# A nanobody against the helix and strand surface of ribosomal protein uL18

A surface that mixes small hydrophobic side chains with long charged ones poses a double problem: a binder must cover the nonpolar atoms closely while leaving the charges with water or a polar partner. Bacterial uL18, a protein of the large ribosomal subunit, presented such a site, with a helix bearing alanine, valine and leucine beside a short strand, among acidic and basic residues.

Target sequence: MATNDPREKRARRKRRIRKKVAGTAERPRLSVYRSNKHIYAQVIDDSASRSVVGLSDRSEAAKTDGDKTARARALGVAIAKLCQEKGITKVVFDRNGYKFHGRVRALAEGAREGGLEF

Starting nanobody (VHH) sequence: EVQLQASGGGLVQAGGSLRLSCAASGSFIMILYAAWYRQSPGKERELVAKSGVLRNDYADSVKGRFTISNDAAKNTVDLQMNSLKPEDTAVYYCNAIFLTKSGGQYSIPNVWGQGTQVTVSS

Folding the sequences together gives this model.
């Protein structure tokens, strides 16, 4: 059953649109995905529907919350370093609706420490 | 394949010092994160010190006594432990996250060394 309130439906659509941030070749989208065990990041040129930088890491399940946060920060640093090798210093950060805390925040902090602007 | 080898443990009197060393070997581009953990019998493994891009962080119980440092020339992550107490007795483990490239693919493996025993006698 769909919602009956037109203003609520419009507000949901606006929130969804704001969550879909478009990247370009010059300023691609740093997209974050998070599960209970893993965190992933891609840098995407939406104009070409291509991942410019991707890191695949499914190696170990996190053993503690600190371990998951350290991995997320390290992923951010790695993404930034790889972007710099491709001449990319500016991105648009897409947290895919996740709150900006915990591992998502750690990843963003790592990316900024590694030299990405957003 | 990347490996970590921890060393430097031993028996020491309270008030003494030890330097633990964690040597990284294998094919890797850089160390993204390094840390030392410890585990006493019957307790969970706890973070002791971690090396960061901007700053290092320490457990409250070791602040001012322990220092983590990286030596890029030797590919080691060391833990200098001063003013040791019996409560510091534990198996110490090093941990690092690397940036690696194999077959044209980058990855960030999370690697643990084997433990090294530190025993502090009163």
């Amino acid at each position: 059953m769909a919602t009956n309130d037109p203003r609520e439906k419009r507000a949901r659509r606006k929130r969804r649109i704001r969550k879909k941030v478009a990247g370009t070749a010059e300023r691609p989208r740093l997209s974050v995905y998070r599960s209970n065990k893993h965190i992933y990041a891609q840098v995407i040129d939406d104009s070409a529907s291509r991942s410019v930088v991707g890191l695949s890491d499914r190696s170990e399940a996190a053993k503690t919350d600190g371990d998951k946060t350290a991995r997320a920060r390290a992923l951010g640093v790695a993404i930034a370093k790889l972007c710099q090798e491709k001449g990319i210093t500016k991105v648009v950060f897409d947290r895919n609706g996740y709150k900006f805390h915990g591992r998502v925040r750690a990843l963003a902090e790592g990316a900024r420490e590694g030299g990405l602007e957003f | 394949e990347v490996q970590l080898q921890a060393s430097g443990g031993g028996l020491v009197q309270a008030g003494g010092s030890l330097r633990l060393s964690c040597a990284a070997s294998g094919s890797f581009i850089m160390i993204l994160y390094a840390a030392w953990y410890r585990q006493s019998p019957g307790k969970e493994r706890e973070l002791v010190a971690k090396s960061g891009v901007l700053r290092n962080d320490y457990a409250d119980s070791v602040k001012g006594r322990f220092t983590i440092s990286n030596d890029a020339a030797k590919n080691t992550v060391d833990l200098q432990m001063n003013s040791l107490k019996p409560e510091d007795t534990a198996v110490y483990y090093c941990n690092a996250i690397f940036l690696t490239k194999s077959g044209g693919q980058y990855s960030i493996p999370n690697v643990w060394g084997q433990g090294t025993q530190v025993t502090v006698s009163s």

All structures and effects on binding described here came from computational prediction, not from experiment. Residues are numbered sequentially along each chain, without an antibody numbering scheme.

In the starting model, the binder's CDR1 lay along the helix, with Met30 against target Lys81, Leu32 against Ala74, Val77 and Ala78, and Tyr33 against Ala70. Val53 and Leu54 of CDR2 met target Glu113. From CDR3, Ile97 rested on target Arg71 and Ala74, Ile108 on Asp57 and Leu75, and Tyr106 on Leu82, with a hydrogen bond to Glu85. Framework Arg45 sat near the like charge of target Lys63. Each variant was made from, and compared with, the best design so far, called the working design.

## L32M and S107Y

L32M with S107Y was predicted to be strongly deleterious. Binder Leu32 had covered target Ala74, Val77 and Ala78, whereas Ser107 only grazed target Leu55. The variant could not be placed reliably. Either the unbranched methionine or the bulky tyrosine may have spoiled the fit.

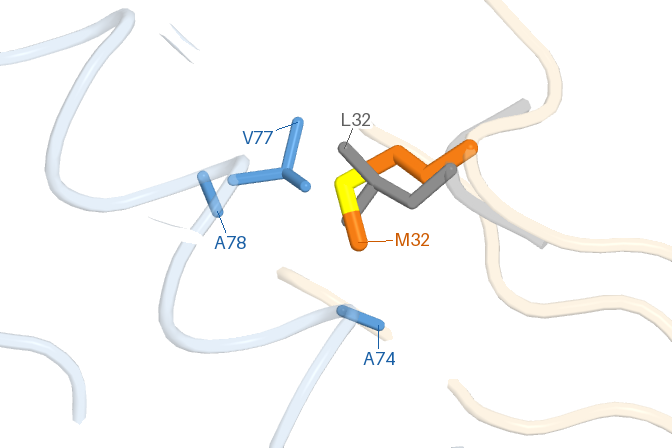
L32M laid onto the earlier pose, with the old side chain in gray, the new one in orange, and target Ala74, Val77 and Ala78 in blue. These views use one predicted model apiece and draw its polar contacts as dashes; the description keeps to bonds found in a majority of the models.

## T100V and I108V

The CDR3 changes T100V and I108V were computed to be highly unfavorable, and no dependable binding arrangement emerged. Binder Thr100 had made no lasting contact, while Ile108 lay against target Asp57 and Leu75. Shortening that isoleucine was the likelier cause, although it was not examined alone.

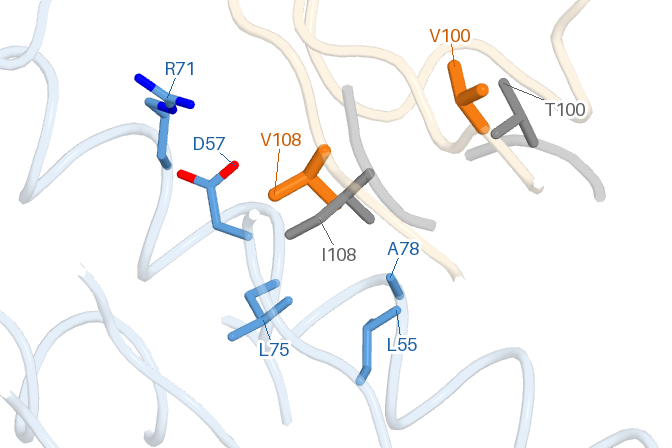
I108V and T100V, shown with target Leu55, Asp57, Arg71 and Leu75.

## I97S and Y106Q

Together, I97S and Y106Q were predicted to destabilize the complex severely. Polar side chains replaced the isoleucine on target Arg71 and Ala74 and the tyrosine that touched Leu82 and bonded to Glu85. The binder's position became uncertain, plausibly because so much nonpolar surface was removed.

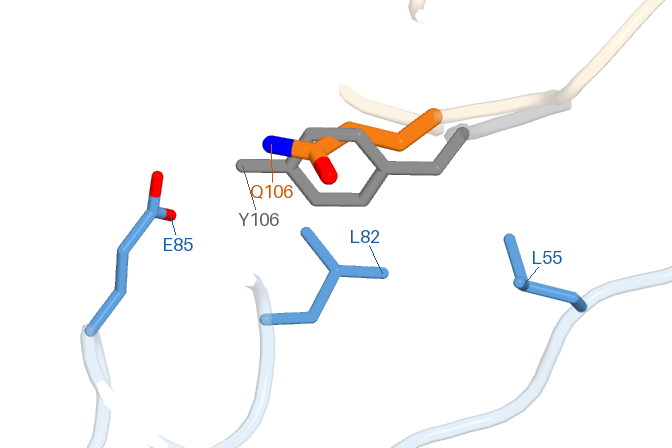
Y106Q laid onto the earlier pose, near target Leu55, Leu82 and Glu85.

## N110H

N110H was predicted to be neutral and was not retained. This CDR3 asparagine had brushed target Ser59, Glu60, Asp67 and Arg71, and histidine made similarly faint contact with Ser59 and Arg71. So loosely engaged a position apparently had little to gain or lose.

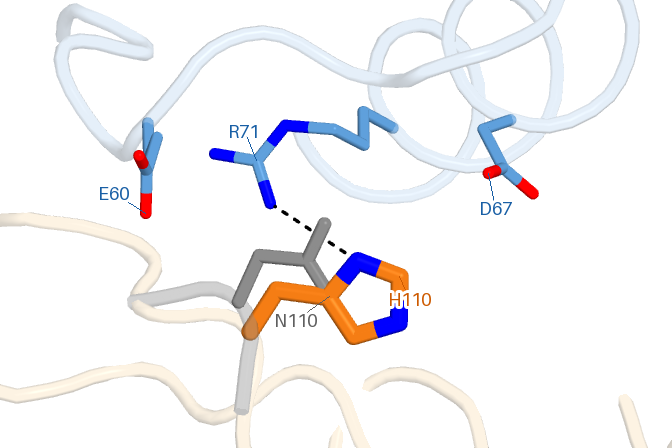
N110H beside target Glu60, Asp67 and Arg71.

## L32N and I97V

The predicted effect of L32N with I97V was strongly negative. Both binder positions had rested on the target helix around Ala74, and the variant had no well-defined placement. An amide is costly to bury against methyl groups, and valine reaches less far than isoleucine, so either change could have contributed.

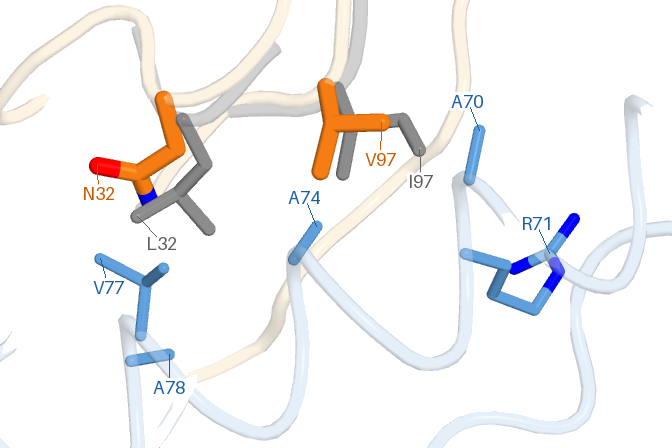
L32N and I97V laid onto the earlier pose, with target Ala70, Arg71, Ala74, Val77 and Ala78.

## Y33N and I108Y

Combining Y33N and I108Y was expected to reduce affinity sharply. One change removed the ring lying on target Ala70, while the other put a ring where isoleucine had met Asp57 and Leu75. Lost packing and crowding were both possible, but the modelled complex was too uncertain to distinguish them.

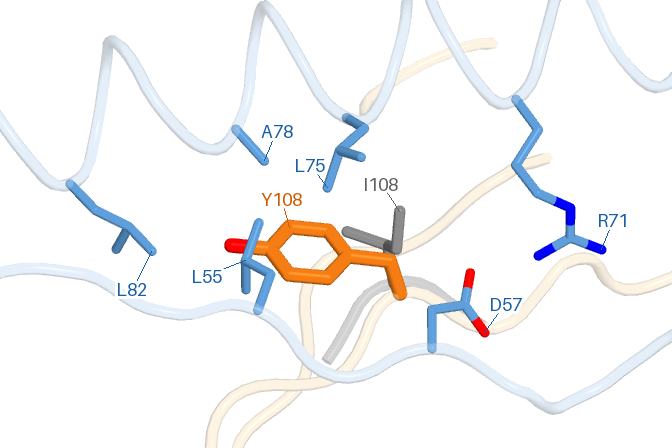
I108Y laid onto the earlier pose, among target Leu55, Asp57, Arg71 and Leu75.

## P109I

P109I was computed to be favorable and entered the working design. The residue itself made little contact: proline had skimmed target Ser59, and isoleucine skimmed Arg58 and Ser59. Its CDR3 neighbors gained more, as binder Ser107 settled against target Arg58 and the backbone of Ile108 formed hydrogen bonds with the backbones of target Ser56 and Arg58.

Proline's ring restricts the conformation of the chain around it. Removing that restriction probably let CDR3 pair with the edge of the target strand, much as neighboring strands pair in a sheet.

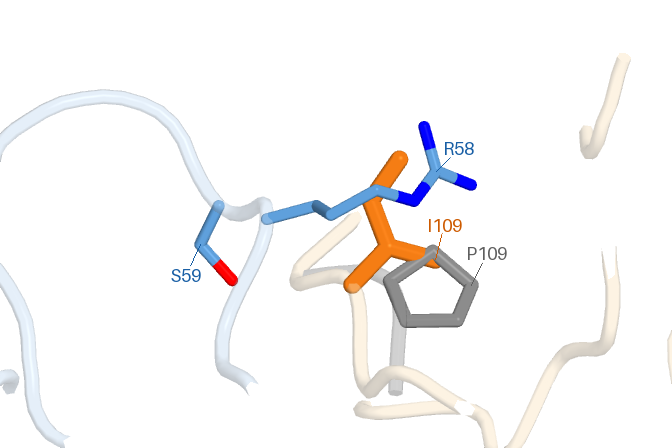
P109I next to target Arg58 and Ser59.

## I97N

On its own, I97N was predicted to be severely deleterious. Binder Ile97 had occupied the surface formed by target Ala70, Arg71 and Ala74, and with asparagine no convincing complex was found. Because the two side chains are of broadly similar size, the result pointed to a need for nonpolar character.

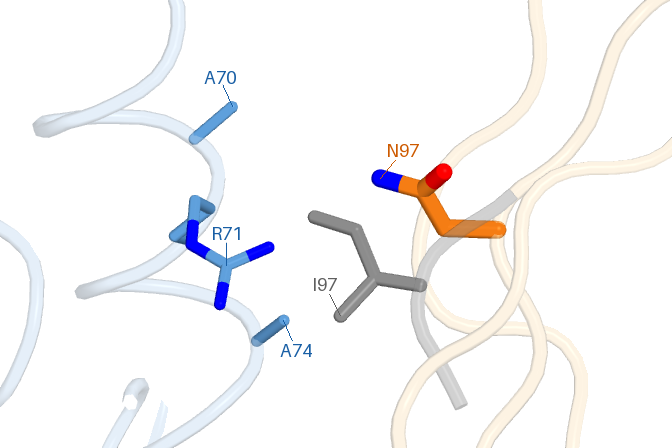
I97N facing target Ala70, Arg71 and Ala74.

## V53M and N110H

V53M with N110H was predicted to stabilize the complex, and both changes were carried forward. Binder Met53 kept valine's contacts with target Val77 and Glu113. Binder Asn110 had by now become well engaged, with a backbone hydrogen bond to target Ser59, a hydrogen bond to Asp67 and packing against Arg71. Histidine preserved the Ser59 bond, lay against Asp67 and Arg71, and hydrogen-bonded to Arg71 instead of Asp67.

The previously neutral histidine may have become useful once CDR3 paired with the strand, but methionine could equally have supplied the gain.

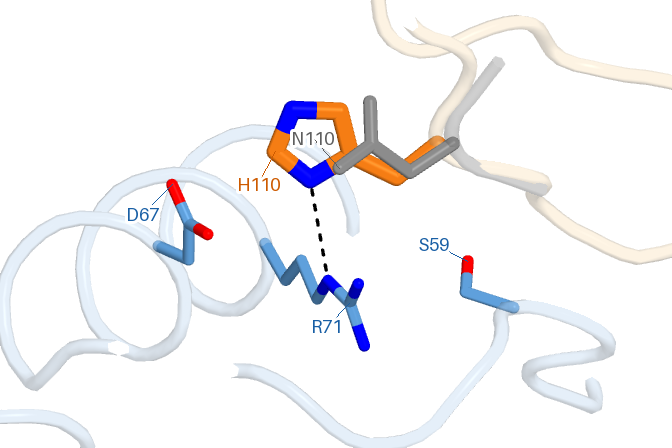
N110H with target Ser59, Asp67 and Arg71.

## I109P

The reversion I109P was computed to be very unfavorable. Isoleucine had leaned on target Arg58, whereas proline made no persistent contact. The backbone bonds from binder Ile108 to target Ser56 and Arg58 disappeared, as did the contact of binder Met53 with Glu113. This supported the inference that proline obstructed strand pairing.

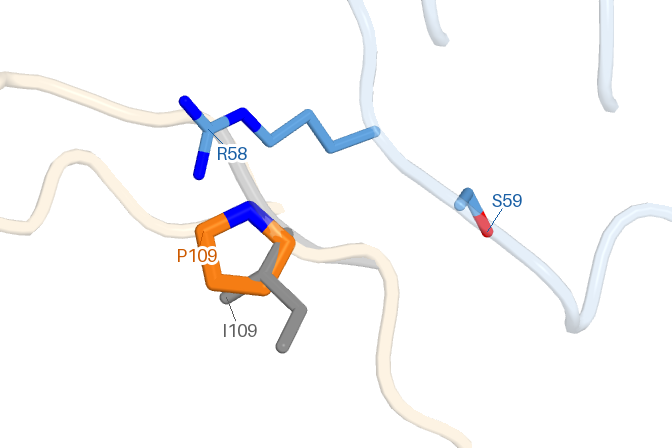
I109P near target Arg58 and Ser59.

## I108M and I109S

For I108M with I109S, the predicted effect was large and negative. Binder Met108 still touched target Asp57 and Leu75 and also reached Ala74, but its backbone bonds to Ser56 and Arg58 were absent. Ser109 gave up the packing on target Arg58 and merely grazed Ser59. Side-chain contact seemingly could not replace backbone pairing, whichever change had disrupted it.

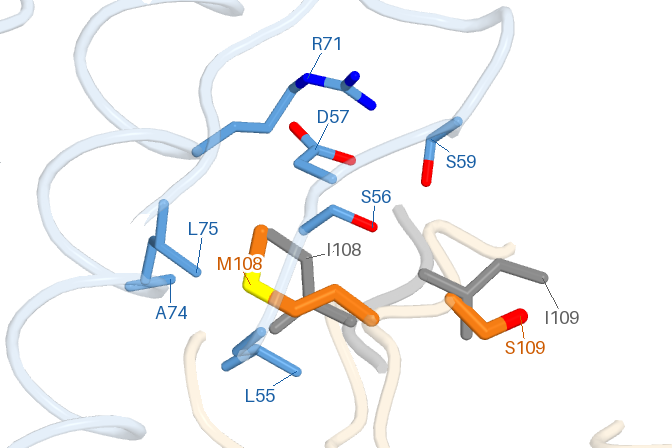
I108M and I109S, with target Ser56, Asp57, Ser59, Ala74 and Leu75.

## L32I and I109V

The pair L32I and I109V was expected to reduce affinity. Binder Ile32 retained target Ala74 and Val77 but lost Ala78, and Val109 exchanged packing on Arg58 for a light touch on Ser59. Binder Tyr33 moved from target Ala70 to Arg73 and Ala74, gaining a hydrogen bond to Glu113, while His110 left target Asp67. Even these conservative changes appeared to alter the fit beyond their own positions.

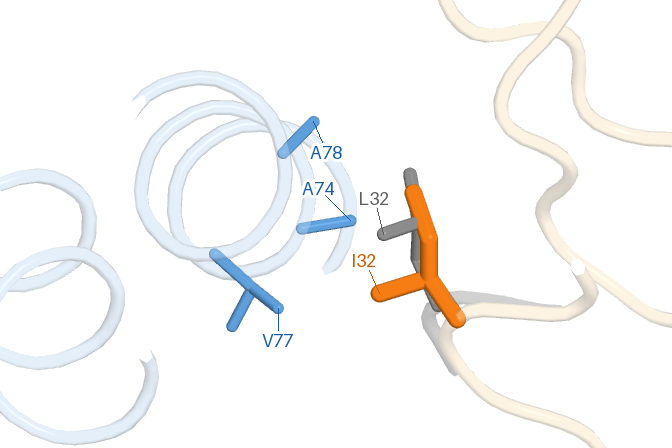
L32I over target Ala74, Val77 and Ala78.

## I108Y

I108Y alone was predicted to destabilize the complex greatly. Binder Ile108 had combined backbone bonds to target Ser56 and Arg58 with packing on Asp57 and Leu75, and tyrosine left the docking unresolved. Its ring was probably too large for the space between strand and helix.

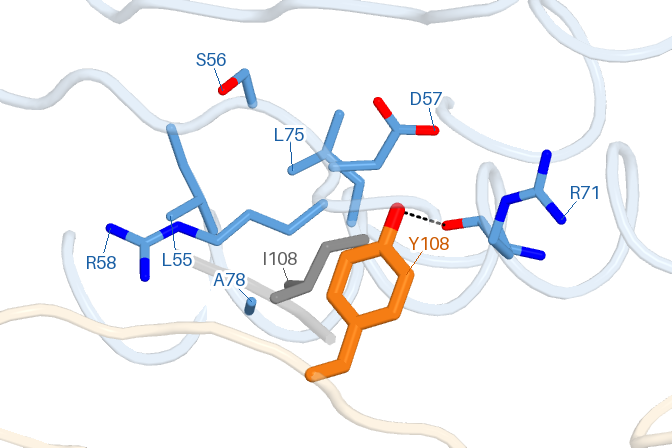
I108Y among target Ser56, Asp57, Arg58 and Leu75.

## A34G and M53Q

A34G with M53Q was expected to enhance affinity, and the variant became the working design. Binder Gln53 kept methionine's packing on target Val77 and Glu113 and added a hydrogen bond to Lys81. Glutamine suits such a boundary, offering methylene groups to the valine and an amide to the charged surroundings.

Position 34 in CDR1 had no stable target contact before or after, and binder Leu32 lost its contact with Val77. The new hydrogen bond was a plausible explanation, but an indirect effect of glycine could not be excluded.

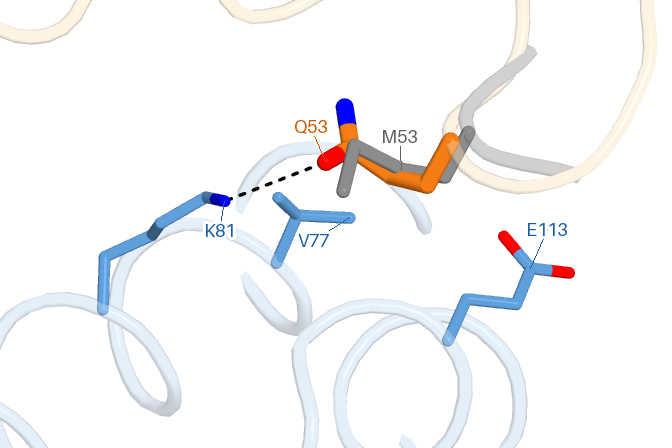
M53Q with target Val77, Lys81 and Glu113.

## Y106W

The change Y106W was computed to be about neutral, so tyrosine stayed. Both rings rested on target Leu55 and Leu82, and tyrosine's initial hydrogen bond to Glu85 was already absent. Either aromatic face seemed adequate to cover these leucines.

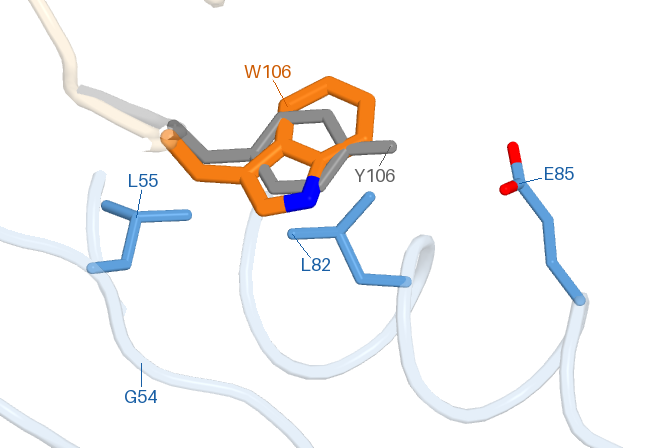
Y106W beside target Leu55, Leu82 and Glu85.

## L99W

L99W had a strongly negative predicted effect. This CDR3 leucine had made only glancing contact with target Leu55, Ala78 and Leu82, yet the tryptophan variant could not be docked with confidence. Light contact need not mean spare room, and the indole may have crowded the interface or distorted the loop.

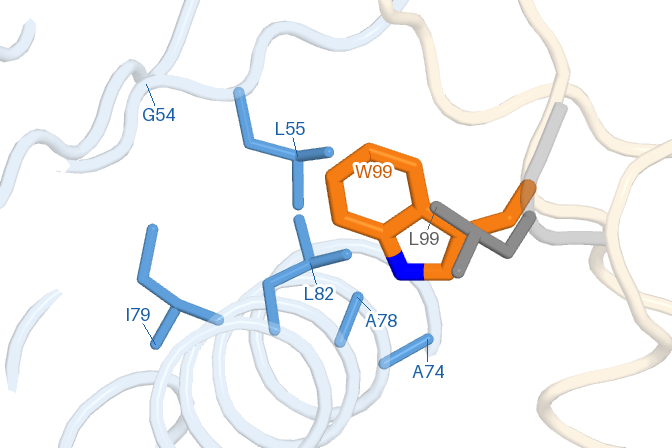
L99W laid onto the earlier pose, near target Leu55, Ala78 and Leu82.

## Y106T and I108S

Y106T together with I108S was predicted to be highly deleterious. Binder Tyr106 had covered target Leu55 and Leu82, and Ile108 had lain against Asp57, Arg71 and Leu75 while pairing with the strand. No trustworthy arrangement remained, presumably because small hydroxyl side chains could not cover the same surface.

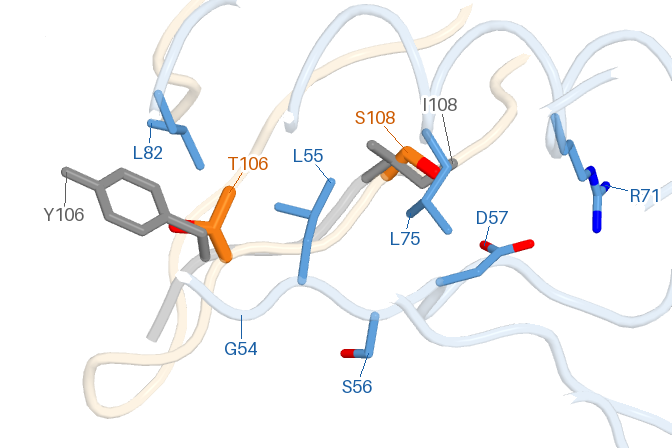
I108S and Y106T laid onto the earlier pose, with target Leu55, Asp57, Leu75 and Leu82.

## Q105F and H110D

Q105F with H110D was computed to be strongly unfavorable. Binder Gln105 had hydrogen-bonded to target Arg58, whereas phenylalanine found no steady partner. Asp110 kept the backbone bond to target Ser59 and formed a salt bridge with Arg71, but lost the packing on Asp67. Repulsion from Asp67, or the missing glutamine bond, may have outweighed the new ion pair.

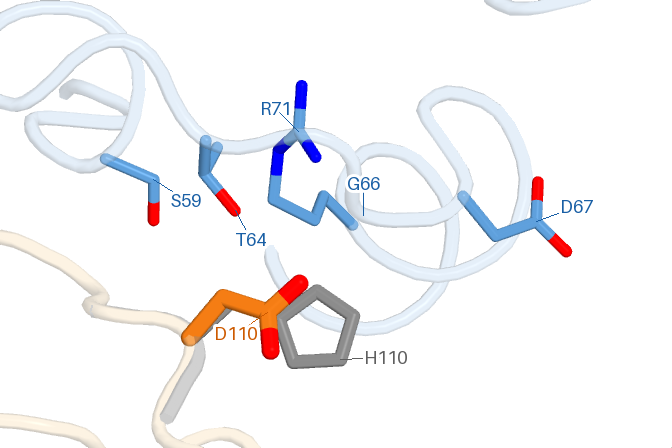
H110D amid target Ser59, Asp67 and Arg71.

## Y33R and N95V

The combination of Y33R and N95V was expected to reduce affinity greatly. Binder Tyr33 had rested on target Ala70 and Asn95 had just reached Asp67, but neither replacement held a contact. The binder shifted on the target, and His110 lost its hydrogen bond to Arg71. The movement could not be assigned to either change alone.

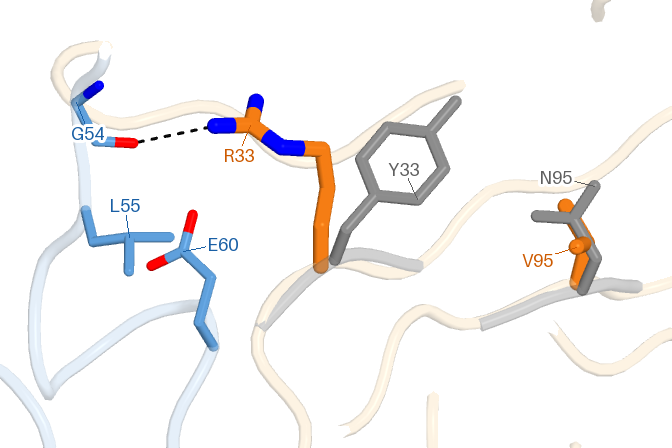
Y33R and N95V, with the earlier binder laid onto the new pose, near target Gly54, Leu55 and Glu60.

## The final design: A34G, V53Q, P109I and N110H

The best design overall was the one reached with A34G and M53Q, which differed from the start by A34G, V53Q, P109I and N110H. It was computed to be far more favorable than the starting nanobody, and its interface was predicted with confidence.

Final sequence: EVQLQASGGGLVQAGGSLRLSCAASGSFIMILYGAWYRQSPGKERELVAKSGQLRNDYADSVKGRFTISNDAAKNTVDLQMNSLKPEDTAVYYCNAIFLTKSGGQYSIIHVWGQGTQVTVSS

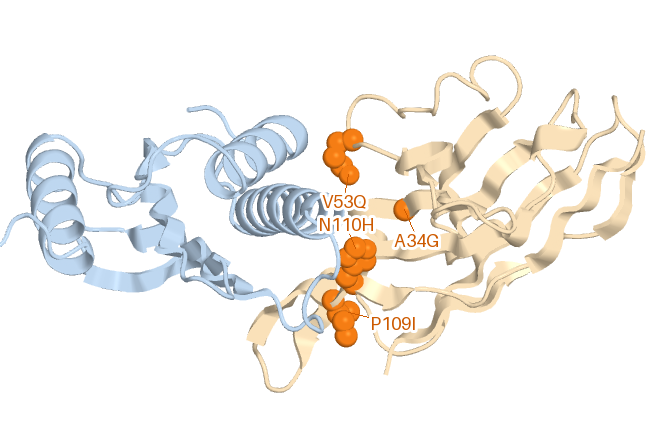
The whole final complex, with the target in pale blue, the binder in pale orange and the side chains that differ from the start as orange spheres.

## What the site asked of a binder

The predictions favored a closely fitted nonpolar center: binder Ile97 on target Ala70, Arg71 and Ala74, Ile108 between the strand and Leu75, and tyrosine or tryptophan at 106 over Leu55 and Leu82. Binder Leu32 and Tyr33 also appeared worth keeping on the helix, although they were changed only alongside other residues. At the strand, the models favored backbone pairing of binder Ile108 with target Ser56 and Arg58, with isoleucine at 109.

Around this center, the favored designs offered uncharged hydrogen-bonding side chains to the target's basic residues: Gln53 to Lys81, Gln105 to Arg58 and His110 to Arg71. No separate benefit was established for any of these.

The predictions most clearly disfavored proline at binder position 109, asparagine at 97, tyrosine at 108 and tryptophan at 99. Paired changes also argued against small polar residues in the nonpolar center, and against assuming that an added salt bridge would improve the interface as a whole.